# Designing a minibinder for a pyridoxamine 5'-phosphate oxidase family protein

The target is a pyridoxamine 5'-phosphate oxidase family protein from Gemmatimonadota, possibly a single domain of it.

Target sequence: MHDESHRDGIEKVAELVKDIRTAMLVTQDEQGNLHSRPMGTSEAPFDGSIWFFTPADSSKVTEIAQHPRVNVAYASPSSESYLSLSGTAEVIDDRAKIRELWSPILKAWFDSAEDPNIRLIRVDVDEAEYWDTPGGKVASLIGLVKGMVIGKGADQNNDHGTVRI

Starting binder: SKEAEFEYFKQRLVRTSKEMVAESDLTQESKDAIVKFLDDIAANNFTKAQLVAKAIAIIEKVPDEDEQLKVAATLEDIIFYLMLIKMQVNS

Predicted starting complex, target first:
């Protein structure tokens, strides 16, 4: 019943989501074509869902309403880490949740947490696949100047896994 | 245009980054150096490599290690969000 490898897999996904900051969100348009674009991730801890901010009038809002199955792909060549999240997306206009997830950096895209054009996309993840290869991160140049070792691969063998959530 | 769109979001990033720096617990010397870095970004279109080189030069002058880590994190975030805007505009 208790599966330490399942919990370890979820923790691995949470680590990768936190470490790889840029995600590609893949949606489907009304003609069946797949489109992807870079999205900034929330700093919220991974609990089975991924959250994004988006303008209410963006094409991805319409696409998700019509085709909620999505993929979120993460790639970090510098750390040789990759993550594929499959799940179901929902567009949410929940002002309390928007305020909860709000960060001042988002003022680059929206006037404030009260901006009526803000929507959230919640992706409820049902499957995650990851690749975390040996050789580790190319450490941040800023961290190397400081004498810090910023991350390394878990070991020298490839770490590939799939987690059903 | 893509150039005008990038410039629009870049200037917003510069403005909000200055506000976040002003409210931070960084030393005034660090705040001034980061603001100059942001002013350079506002006035120019540097490559990522150029921005990283400028960031390293700033960090090297900070004598306190704990302060250096804060400055490095701040500059890394600024570069990250600038590149994200660039990718989003070009997508």
């Amino acid at each position: 019943m208790h599966d330490e490898s399942h919990r370890d897999g979820i923790e691995k996904v949470a680590e990768l989501v936190k470490d790889i900051r840029t995600a590609m969100l893949v949606t489907q348009d009304e003609q069946g074509n797949l489109h992807s674009r870079p999205m900034g991730t929330s700093e919220a801890p991974f609990d089975g869902s991924i959250w994004f901010f988006t303008p209410a009038d963006s094409s991805k809002v319409t696409e998700i309403a019509q085709h909620p199955r999505v993929n979120v792909a993460y790639a970090s060549p510098s750390s040789e880490s990759y993550l594929s999240l499959s799940g179901t997306a929902e567009v949410i206009d929940d002002r309390a949740k928007i305020r909860e997830l709000w960060s001042p950096i988002l003022k680059a895209w929206f006037d404030s947490a009260e901006d009526p054009n803000i929507r959230l996309i919640r992706v409820d993840v049902d499957e995650a696949e990851y690749w975390d290869t040996p050789g580790g991160k190319v450490a941040s140049l800023i961290g190397l100047v400081k004498g810090m070792v910023i991350g390394k691969g878990a070991d020298q063998n490839n770490d590939h896994g799939t987690v059903r959530i | 245009s893509k150039e005008a769109e990038f410039e629009y979001f870049k200037q917003r990033l510069v403005r909000t980054s200055k506000e976040m720096v002003a409210e931070s617990d960084l030393t005034q010397e660090s705040k001034d150096a980061i603001v100059k870095f942001l002013d350079d970004i506002a006035a120019n279109n540097f490559t990522k490599a150029q921005l990283v080189a400028k960031a390293i030069a700033i960090i090297e002058k900070v004598p306190d290690e704990d302060e250096q880590l804060k400055v490095a994190a701040t500059l890394e975030d600024i570069i990250f969000y600038l590149m994200l805007i660039k990718m989003q505009v070009n997508s």

All structures and binding effects here are computed, not measured.

## Contacts around target Arg21 and Trp109

Step 1 is Ser17His/Tyr81Asn. Binder Ser17 grazes target Ile105, while Tyr81 hydrogen-bonds to target Arg21 and rests against Ile105 and Trp109. Does the pair raise, lower or preserve predicted binding?

Result: It lowers it, so the starting design remains the running best. His17 meets Ile105, and Asn81 keeps both hydrophobic neighbours but loses the hydrogen bond. A small amide probably covers this greasy surface less well than a ring.

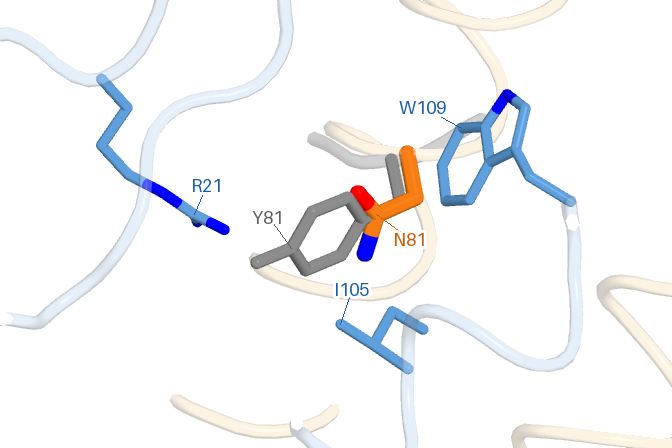
Tyr81Asn beside target Arg21, Ile105 and Trp109, with the old side chain gray, the new one orange and target residues blue. Each close-up shows one of several predicted models, with close polar atoms joined by dashes; the text follows the consensus of the predictions, so the two can differ.

Step 2 replaces binder Met20, which touches target Pro104 and Ile105, Phe80, which lies against target Arg21, and Tyr81. What is the predicted verdict on Met20Trp/Phe80Gln/Tyr81Met?

Result: Strongly detrimental, and discarded. No reliable complex emerges, so there are no contacts to inspect. Losing two rings while adding bulk at position 20 may spoil the fit.

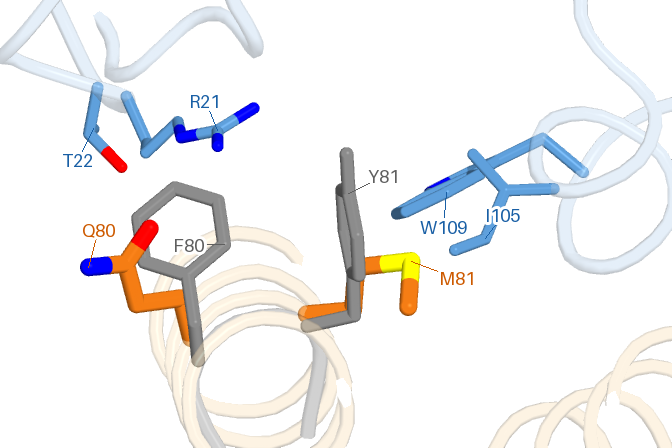
Tyr81Met and Phe80Gln with target Arg21, Thr22, Ile105 and Trp109.

Step 3 is Arg12His/Leu69Asp/Tyr81Gln. Binder Arg12 hydrogen-bonds to the backbone of target Lys107, Ala108 and Phe110 and forms a salt bridge with Asp111. Leu69 touches target Lys146, and Tyr81 sits on Ile105 and Trp109. Will the modelled binder engage more strongly?

Result: No, far less strongly, and the variant is dropped. Its placement is uncertain. Histidine lacks arginine's reach and dependable charge, though the other substitutions could also matter.

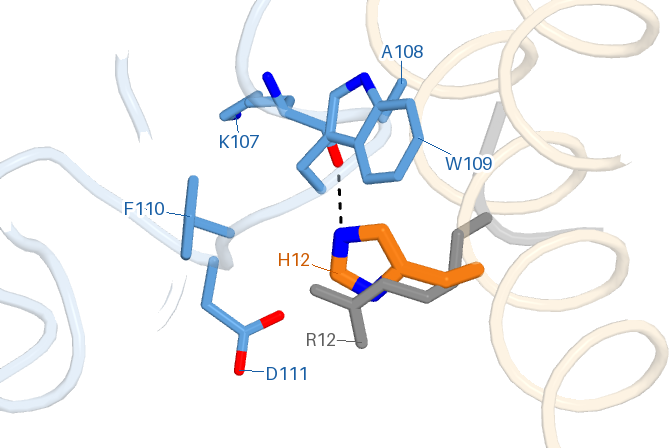
Arg12His with target Lys107 through Asp111.

## The first helix and neighbouring contacts

In step 4, binder Thr16 starts with a hydrogen bond to the backbone of target Pro104, and Met20 lies on Pro104 and Ile105. Does Thr16Val/Met20Ile do anything to predicted binding?

Result: Yes, it strengthens it, and this becomes the running best. Val16 trades the hydrogen bond for contact with target Ile105 and Lys107, while Ile20 keeps methionine's partners. Compact hydrophobic side chains may suit this patch, but neither substitution is tested alone.

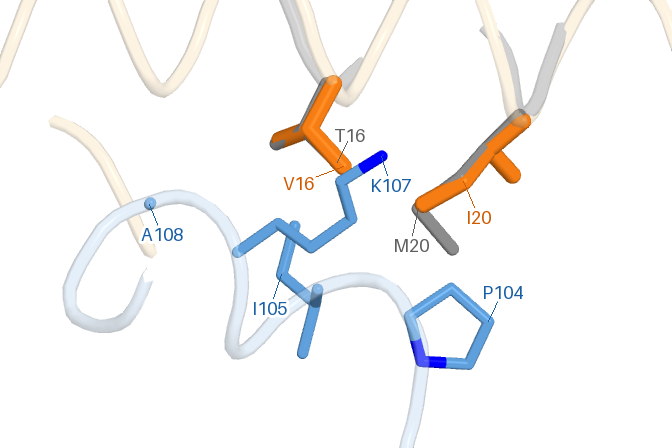
Thr16Val and Met20Ile with target Pro104, Ile105, Lys107 and Ala108.

Step 5 alters two polar contacts, binder Glu19's salt bridge to target Lys107 and Tyr81's hydrogen bond to target Arg21. Is Glu19Asp/Tyr81Phe expected to raise, lower or preserve binding?

Result: It roughly preserves it, and the running best stands. Both polar contacts vanish, while Phe81 stays against Ile105 and Trp109. The ring apparently matters more than its hydroxyl, and the salt bridge seems dispensable.

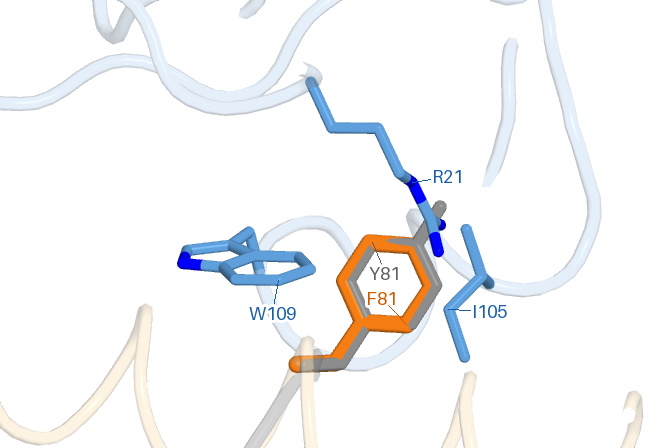
Tyr81Phe with target Arg21, Ile105 and Trp109.

Step 6 is Glu7Gln/Ser17Phe/Phe80His. Binder Glu7 has no lasting partner, Ser17 skims target Ile105, and Phe80 leans on target Arg21. What is the computed verdict?

Result: Detrimental, so it is set aside. Gln7 stays unengaged, His80 still meets Arg21, and Phe17 reaches Ile105. However, binder Ile20 loses Ile105, and Tyr81 loses its hydrogen bond. As in step 1, a ring at position 17 may crowd its neighbours.

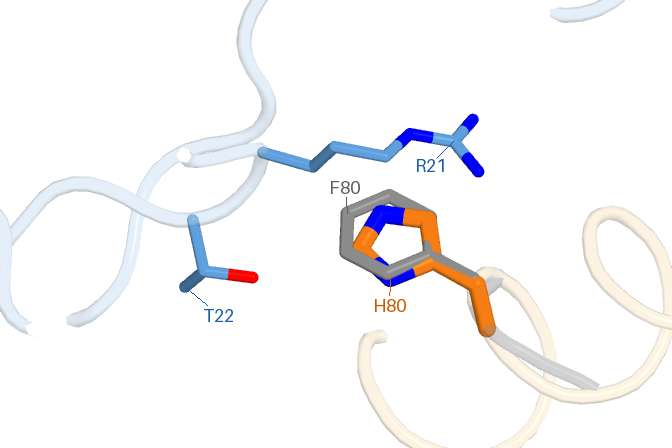
Phe80His with target Arg21 and Thr22.

Step 7 revisits binder Arg12, with its backbone bonds and salt bridge, and changes Glu76, which touches target Ser140 and Leu141 and hydrogen-bonds to the backbone of Leu141 and Ile142. Is Arg12Tyr/Glu76Arg predicted to engage the target more strongly?

Result: No, far less strongly, and it is not kept. The complex cannot be modelled with confidence. Tyrosine can neither pair with target Asp111 through charge nor donate several hydrogen bonds, which is a plausible cause.

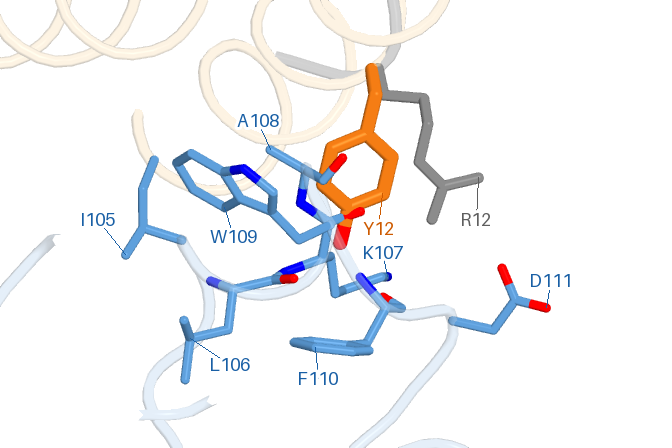
Arg12Tyr, laid onto the earlier design's pose, with target Ile105 through Asp111.

## The periphery and the hydrophobic centre

Step 8 reverses two charges, at binder Glu23 and Lys48, neither in steady contact with the target. Does Glu23Lys/Lys48Glu affect predicted binding at all?

Result: Yes, it strengthens it, giving a new running best. Neither new residue finds a partner. Elsewhere, binder Leu13 regains target Ile105, Glu76 settles against Ile142 and Met87 meets Pro38, while Arg12's bond to Phe110 and Tyr81's to Arg21 disappear. These shifts do not clearly explain the gain.

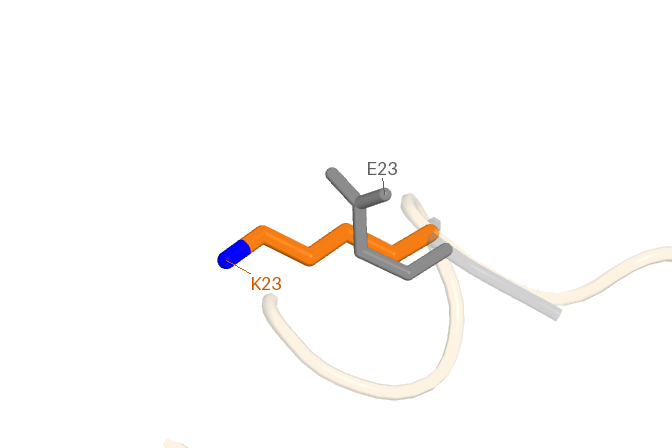
Glu23Lys, with no target residue near enough to be drawn.

Step 9 is Val16Ile/Tyr81Asn/Leu84Tyr. Binder Val16 touches target Ile105, Lys107 and Ala108, while Tyr81 and Leu84 both lie against Trp109. Does this raise, lower or preserve modelled binding?

Result: It lowers it sharply, and is discarded. No dependable arrangement is found. Shrinking position 81 while enlarging 84 and 16 may disrupt the fit around the tryptophan and its helix.

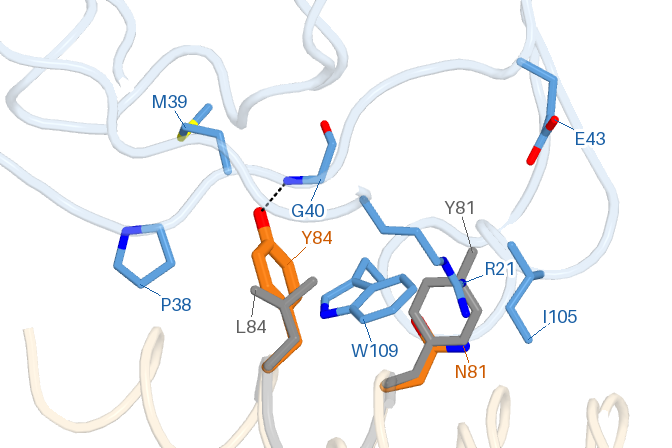
Leu84Tyr and Tyr81Asn with target residues including Arg21, Pro38, Ile105 and Trp109.

In step 10, binder Ile59 starts against target Leu141, Glu60 has no regular partner, and Glu76 bonds to the backbone of Leu141 and Ile142. What verdict is predicted for Ile59Val/Glu60Asp/Glu76Lys?

Result: Beneficial, and it becomes the running best. None of the new residues holds a steady contact, and other contacts with target Leu141, Leu144 and Val145 disappear, while binder Arg12 recovers its bond to Phe110. That outlying patch seems unnecessary. Since position 76 tolerates a positive charge here, Arg12Tyr becomes the likelier cause in step 7.

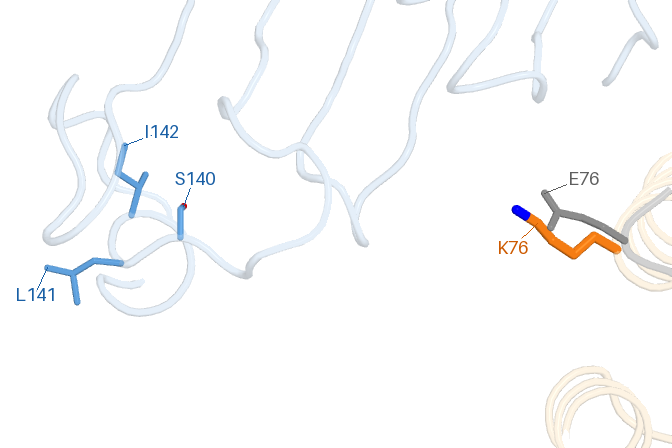
Glu76Lys with target Ser140, Leu141 and Ile142.

Step 11 is Glu19Ile/Tyr81Gln. Binder Glu19 pairs with target Lys107, and Tyr81 covers Ile105 and Trp109. Will the computed complex hold together more strongly?

Result: No, far less strongly, so the running best stays. Ile19 has no steady partner. Gln81 touches Ile105 and hydrogen-bonds to Trp109, while binder Gln88 loses its own bond to that residue. Since step 5 tolerates losing the salt bridge, the missing ring is the likelier problem.

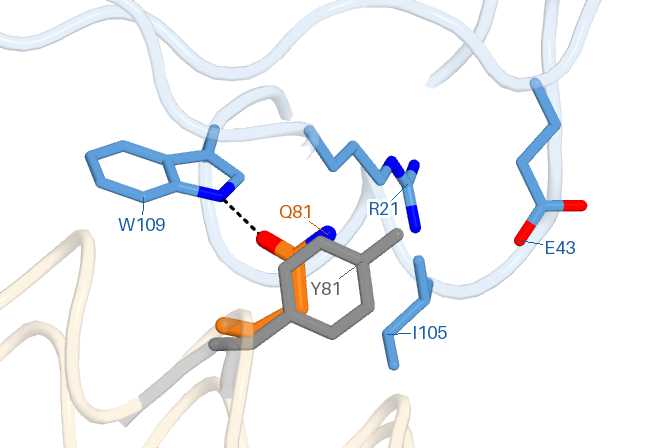
Tyr81Gln with target Arg21, Glu43, Ile105 and Trp109.

Step 12 changes binder Val16, which lies against target Ile105, Lys107 and Ala108, along with two residues that lack steady contacts. Does Val16Thr/Val52Glu/Glu65Lys do anything to predicted binding?

Result: Not really; it is neutral and is not adopted. Thr16 keeps valine's partners and restores the bond to target Pro104, while Glu52 and Lys65 stay unengaged. Position 16 seems to accept either of these similarly shaped residues.

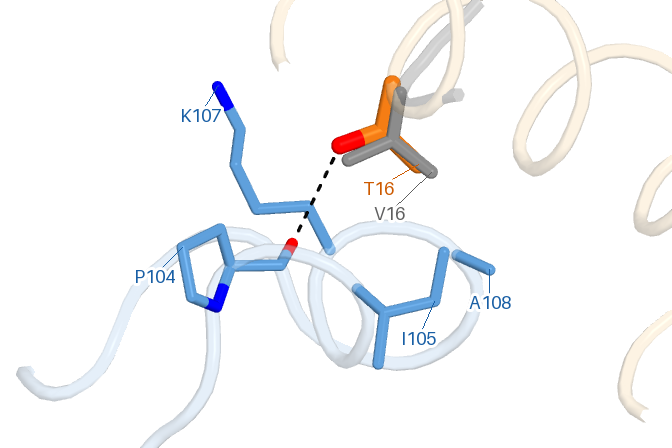
Val16Thr with target Pro104, Ile105, Lys107 and Ala108.

## Both sides of the Trp109 patch

Step 13 is Arg12Glu/Gln88Met. Binder Arg12 holds the target stretch from Lys107 to Asp111, and Gln88 hydrogen-bonds to Trp109 and the Pro38 backbone. Should this raise, lower or preserve binding in the prediction?

Result: It lowers it greatly, and is dropped. Glu12 retains only a contact with Ala108, and Met88 merely brushes Pro38 and Trp109. Both hydrogen-bond networks are gone, and glutamate may also be repelled by Asp111. Their separate costs are unknown.

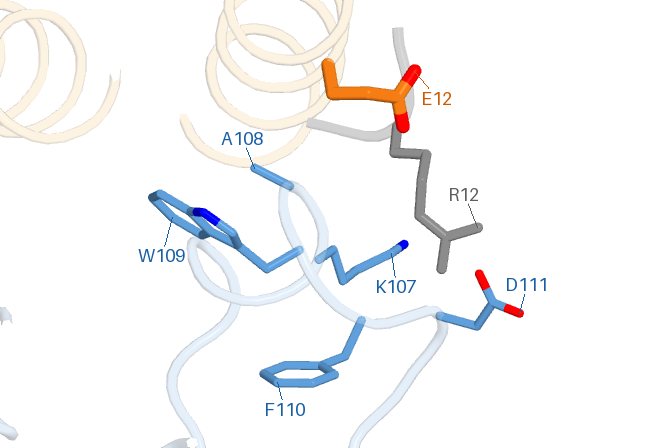
Arg12Glu with target Lys107 through Asp111.

Step 14 replaces binder Glu19, paired with target Lys107, Tyr81, on Ile105 and Trp109, and Leu84, against Pro38 and Trp109. What is the expected verdict on Glu19Phe/Tyr81Leu/Leu84Ile?

Result: Strongly detrimental, and not carried forward. Phe19 finds no steady partner, Leu81 keeps both neighbours, and Ile84 only grazes Pro38, Gly40 and Trp109. Hydrophobicity alone seems insufficient, and shape probably matters too.

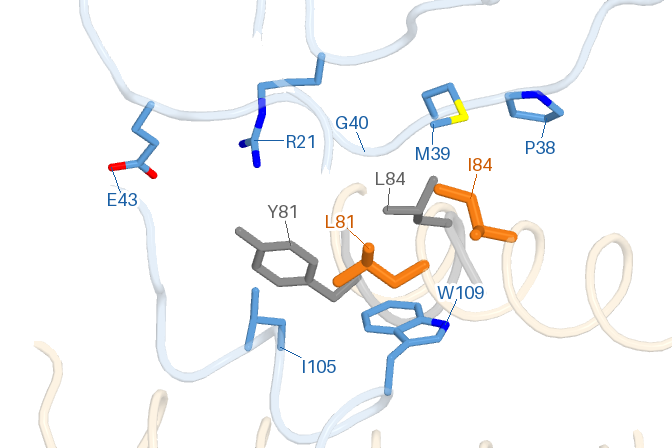
Tyr81Leu and Leu84Ile with target residues including Pro38, Gly40, Ile105 and Trp109.

Step 15 is Asp77Glu/Gln88Val. Binder Asp77 forms a salt bridge with target Arg21, and Gln88 bridges Pro38 and Trp109. Will the modelled binder engage more strongly?

Result: No, less strongly, leaving the running best unchanged. Glu77 keeps the salt bridge but approaches the like charge of target Glu43. Val88 touches Pro38 without either hydrogen bond. Both changes could contribute.

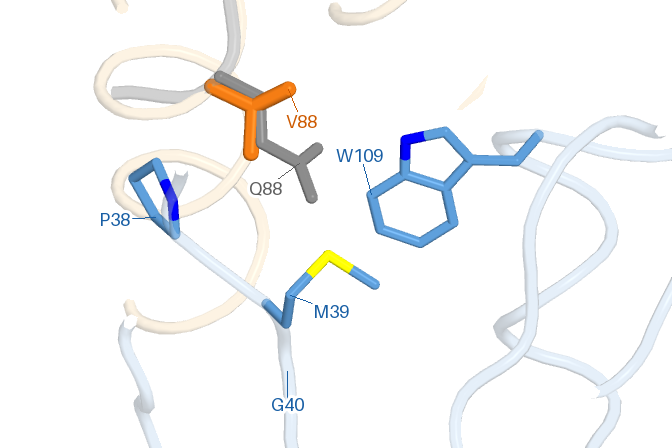
Gln88Val with target Pro38, Met39, Gly40 and Trp109.

Step 16 involves binder Ile20, on target Pro104 and Ile105, Phe80, on Arg21, and Leu84, on Pro38 and Trp109. Does Ile20Val/Phe80Glu/Leu84Asn change predicted binding at all?

Result: Yes, it weakens it greatly, and is discarded. Val20 hardly reaches Pro104, Asn84 loses Trp109, and Glu80 touches Arg21 without forming a salt bridge. Thinner hydrophobic coverage across both binder helices is the likely reason.

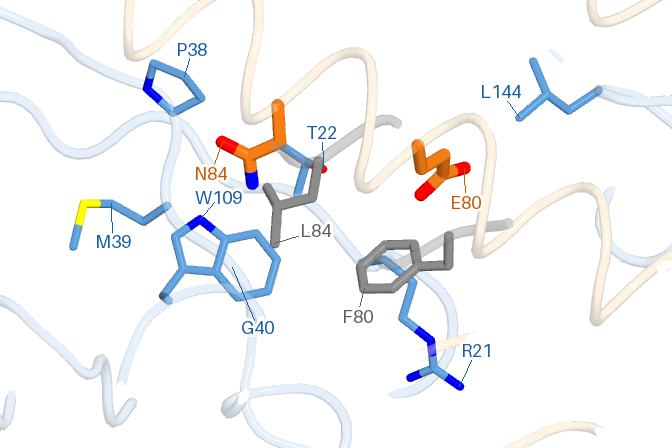
Leu84Asn and Phe80Glu with target residues including Arg21, Thr22, Pro38 and Trp109.

Step 17 is Ile85Leu/Gln88Lys. Binder Ile85 rests on target Trp109, and Gln88 bonds to both Trp109 and Pro38. Does this raise, lower or preserve computed binding?

Result: It lowers it sharply, so it is not kept. Leu85 only skims Trp109, Lys88 has no lasting contact, and binder Leu84 also loses the tryptophan. Lysine can donate hydrogen bonds but cannot accept one as glutamine does, which may be part of the cost.

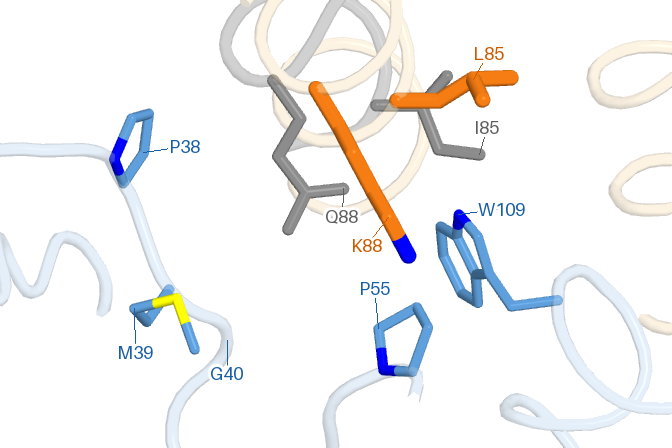
Gln88Lys and Ile85Leu with target Pro38, Met39, Gly40, Pro55 and Trp109.

Step 18 changes binder Gln88, with its two hydrogen bonds, and Ser91, which lightly touches target Arg37 and Pro38. What is the predicted verdict on Gln88Leu/Ser91Gly?

Result: Strongly detrimental, and set aside. Leu88 touches Pro38 but makes neither bond, and Gly91 has no steady contact. Because Ser91 makes so little contact, the lost amide is the likelier cause.

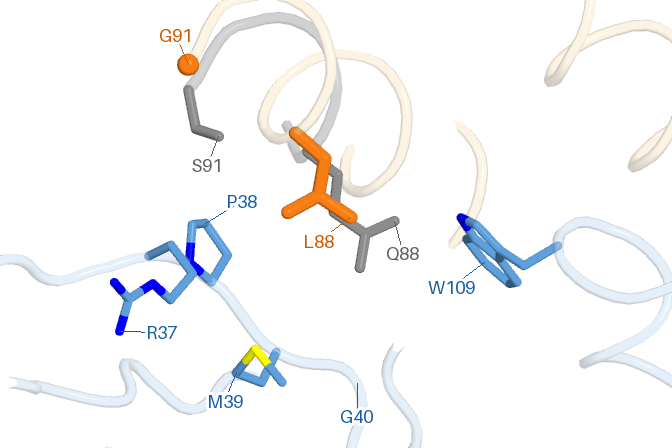
Gln88Leu and Ser91Gly with target Arg37 through Gly40 and Trp109.

## What this target asks of a binder

The overall best comes from step 10 and carries Thr16Val/Met20Ile/Glu23Lys/Lys48Glu/Ile59Val/Glu60Asp/Glu76Lys. It is predicted to bind far better than the starting design, with a confidently modelled interface.

Final binder: SKEAEFEYFKQRLVRVSKEIVAKSDLTQESKDAIVKFLDDIAANNFTEAQLVAKAIAIVDKVPDEDEQLKVAATLKDIIFYLMLIKMQVNS

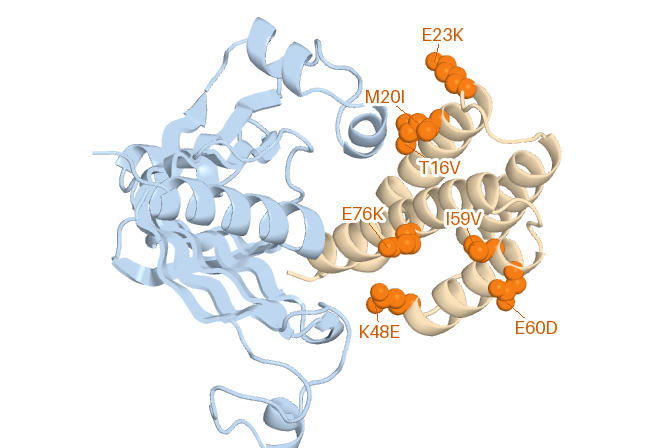
The final complex, with the target pale blue, the binder pale orange and side chains that differ from the start as orange spheres.

The predictions favor two binder helices covering the hydrophobic surface of target Pro104, Ile105, Ala108, Trp109 and Pro38. The first helix supplies Phe9, Leu13, valine or threonine at 16, and Ile20. The fourth supplies an aromatic ring at 81, tyrosine or phenylalanine, along with Leu84, Ile85 and Met87.

At the edges, they favor arginine at binder position 12, for the target backbone and Asp111, and glutamine at 88, to bridge target Pro38 and Trp109. Binder Asp77 and Phe80 both engage target Arg21. The Glu19 salt bridge and the contacts near target Leu141 appear optional.

The predictions disfavor replacing binder Arg12, Leu84 or Gln88, removing the ring at 80 or 81, and adding one at 17. Because every step combines substitutions, these preferences are inferred from patterns across variants.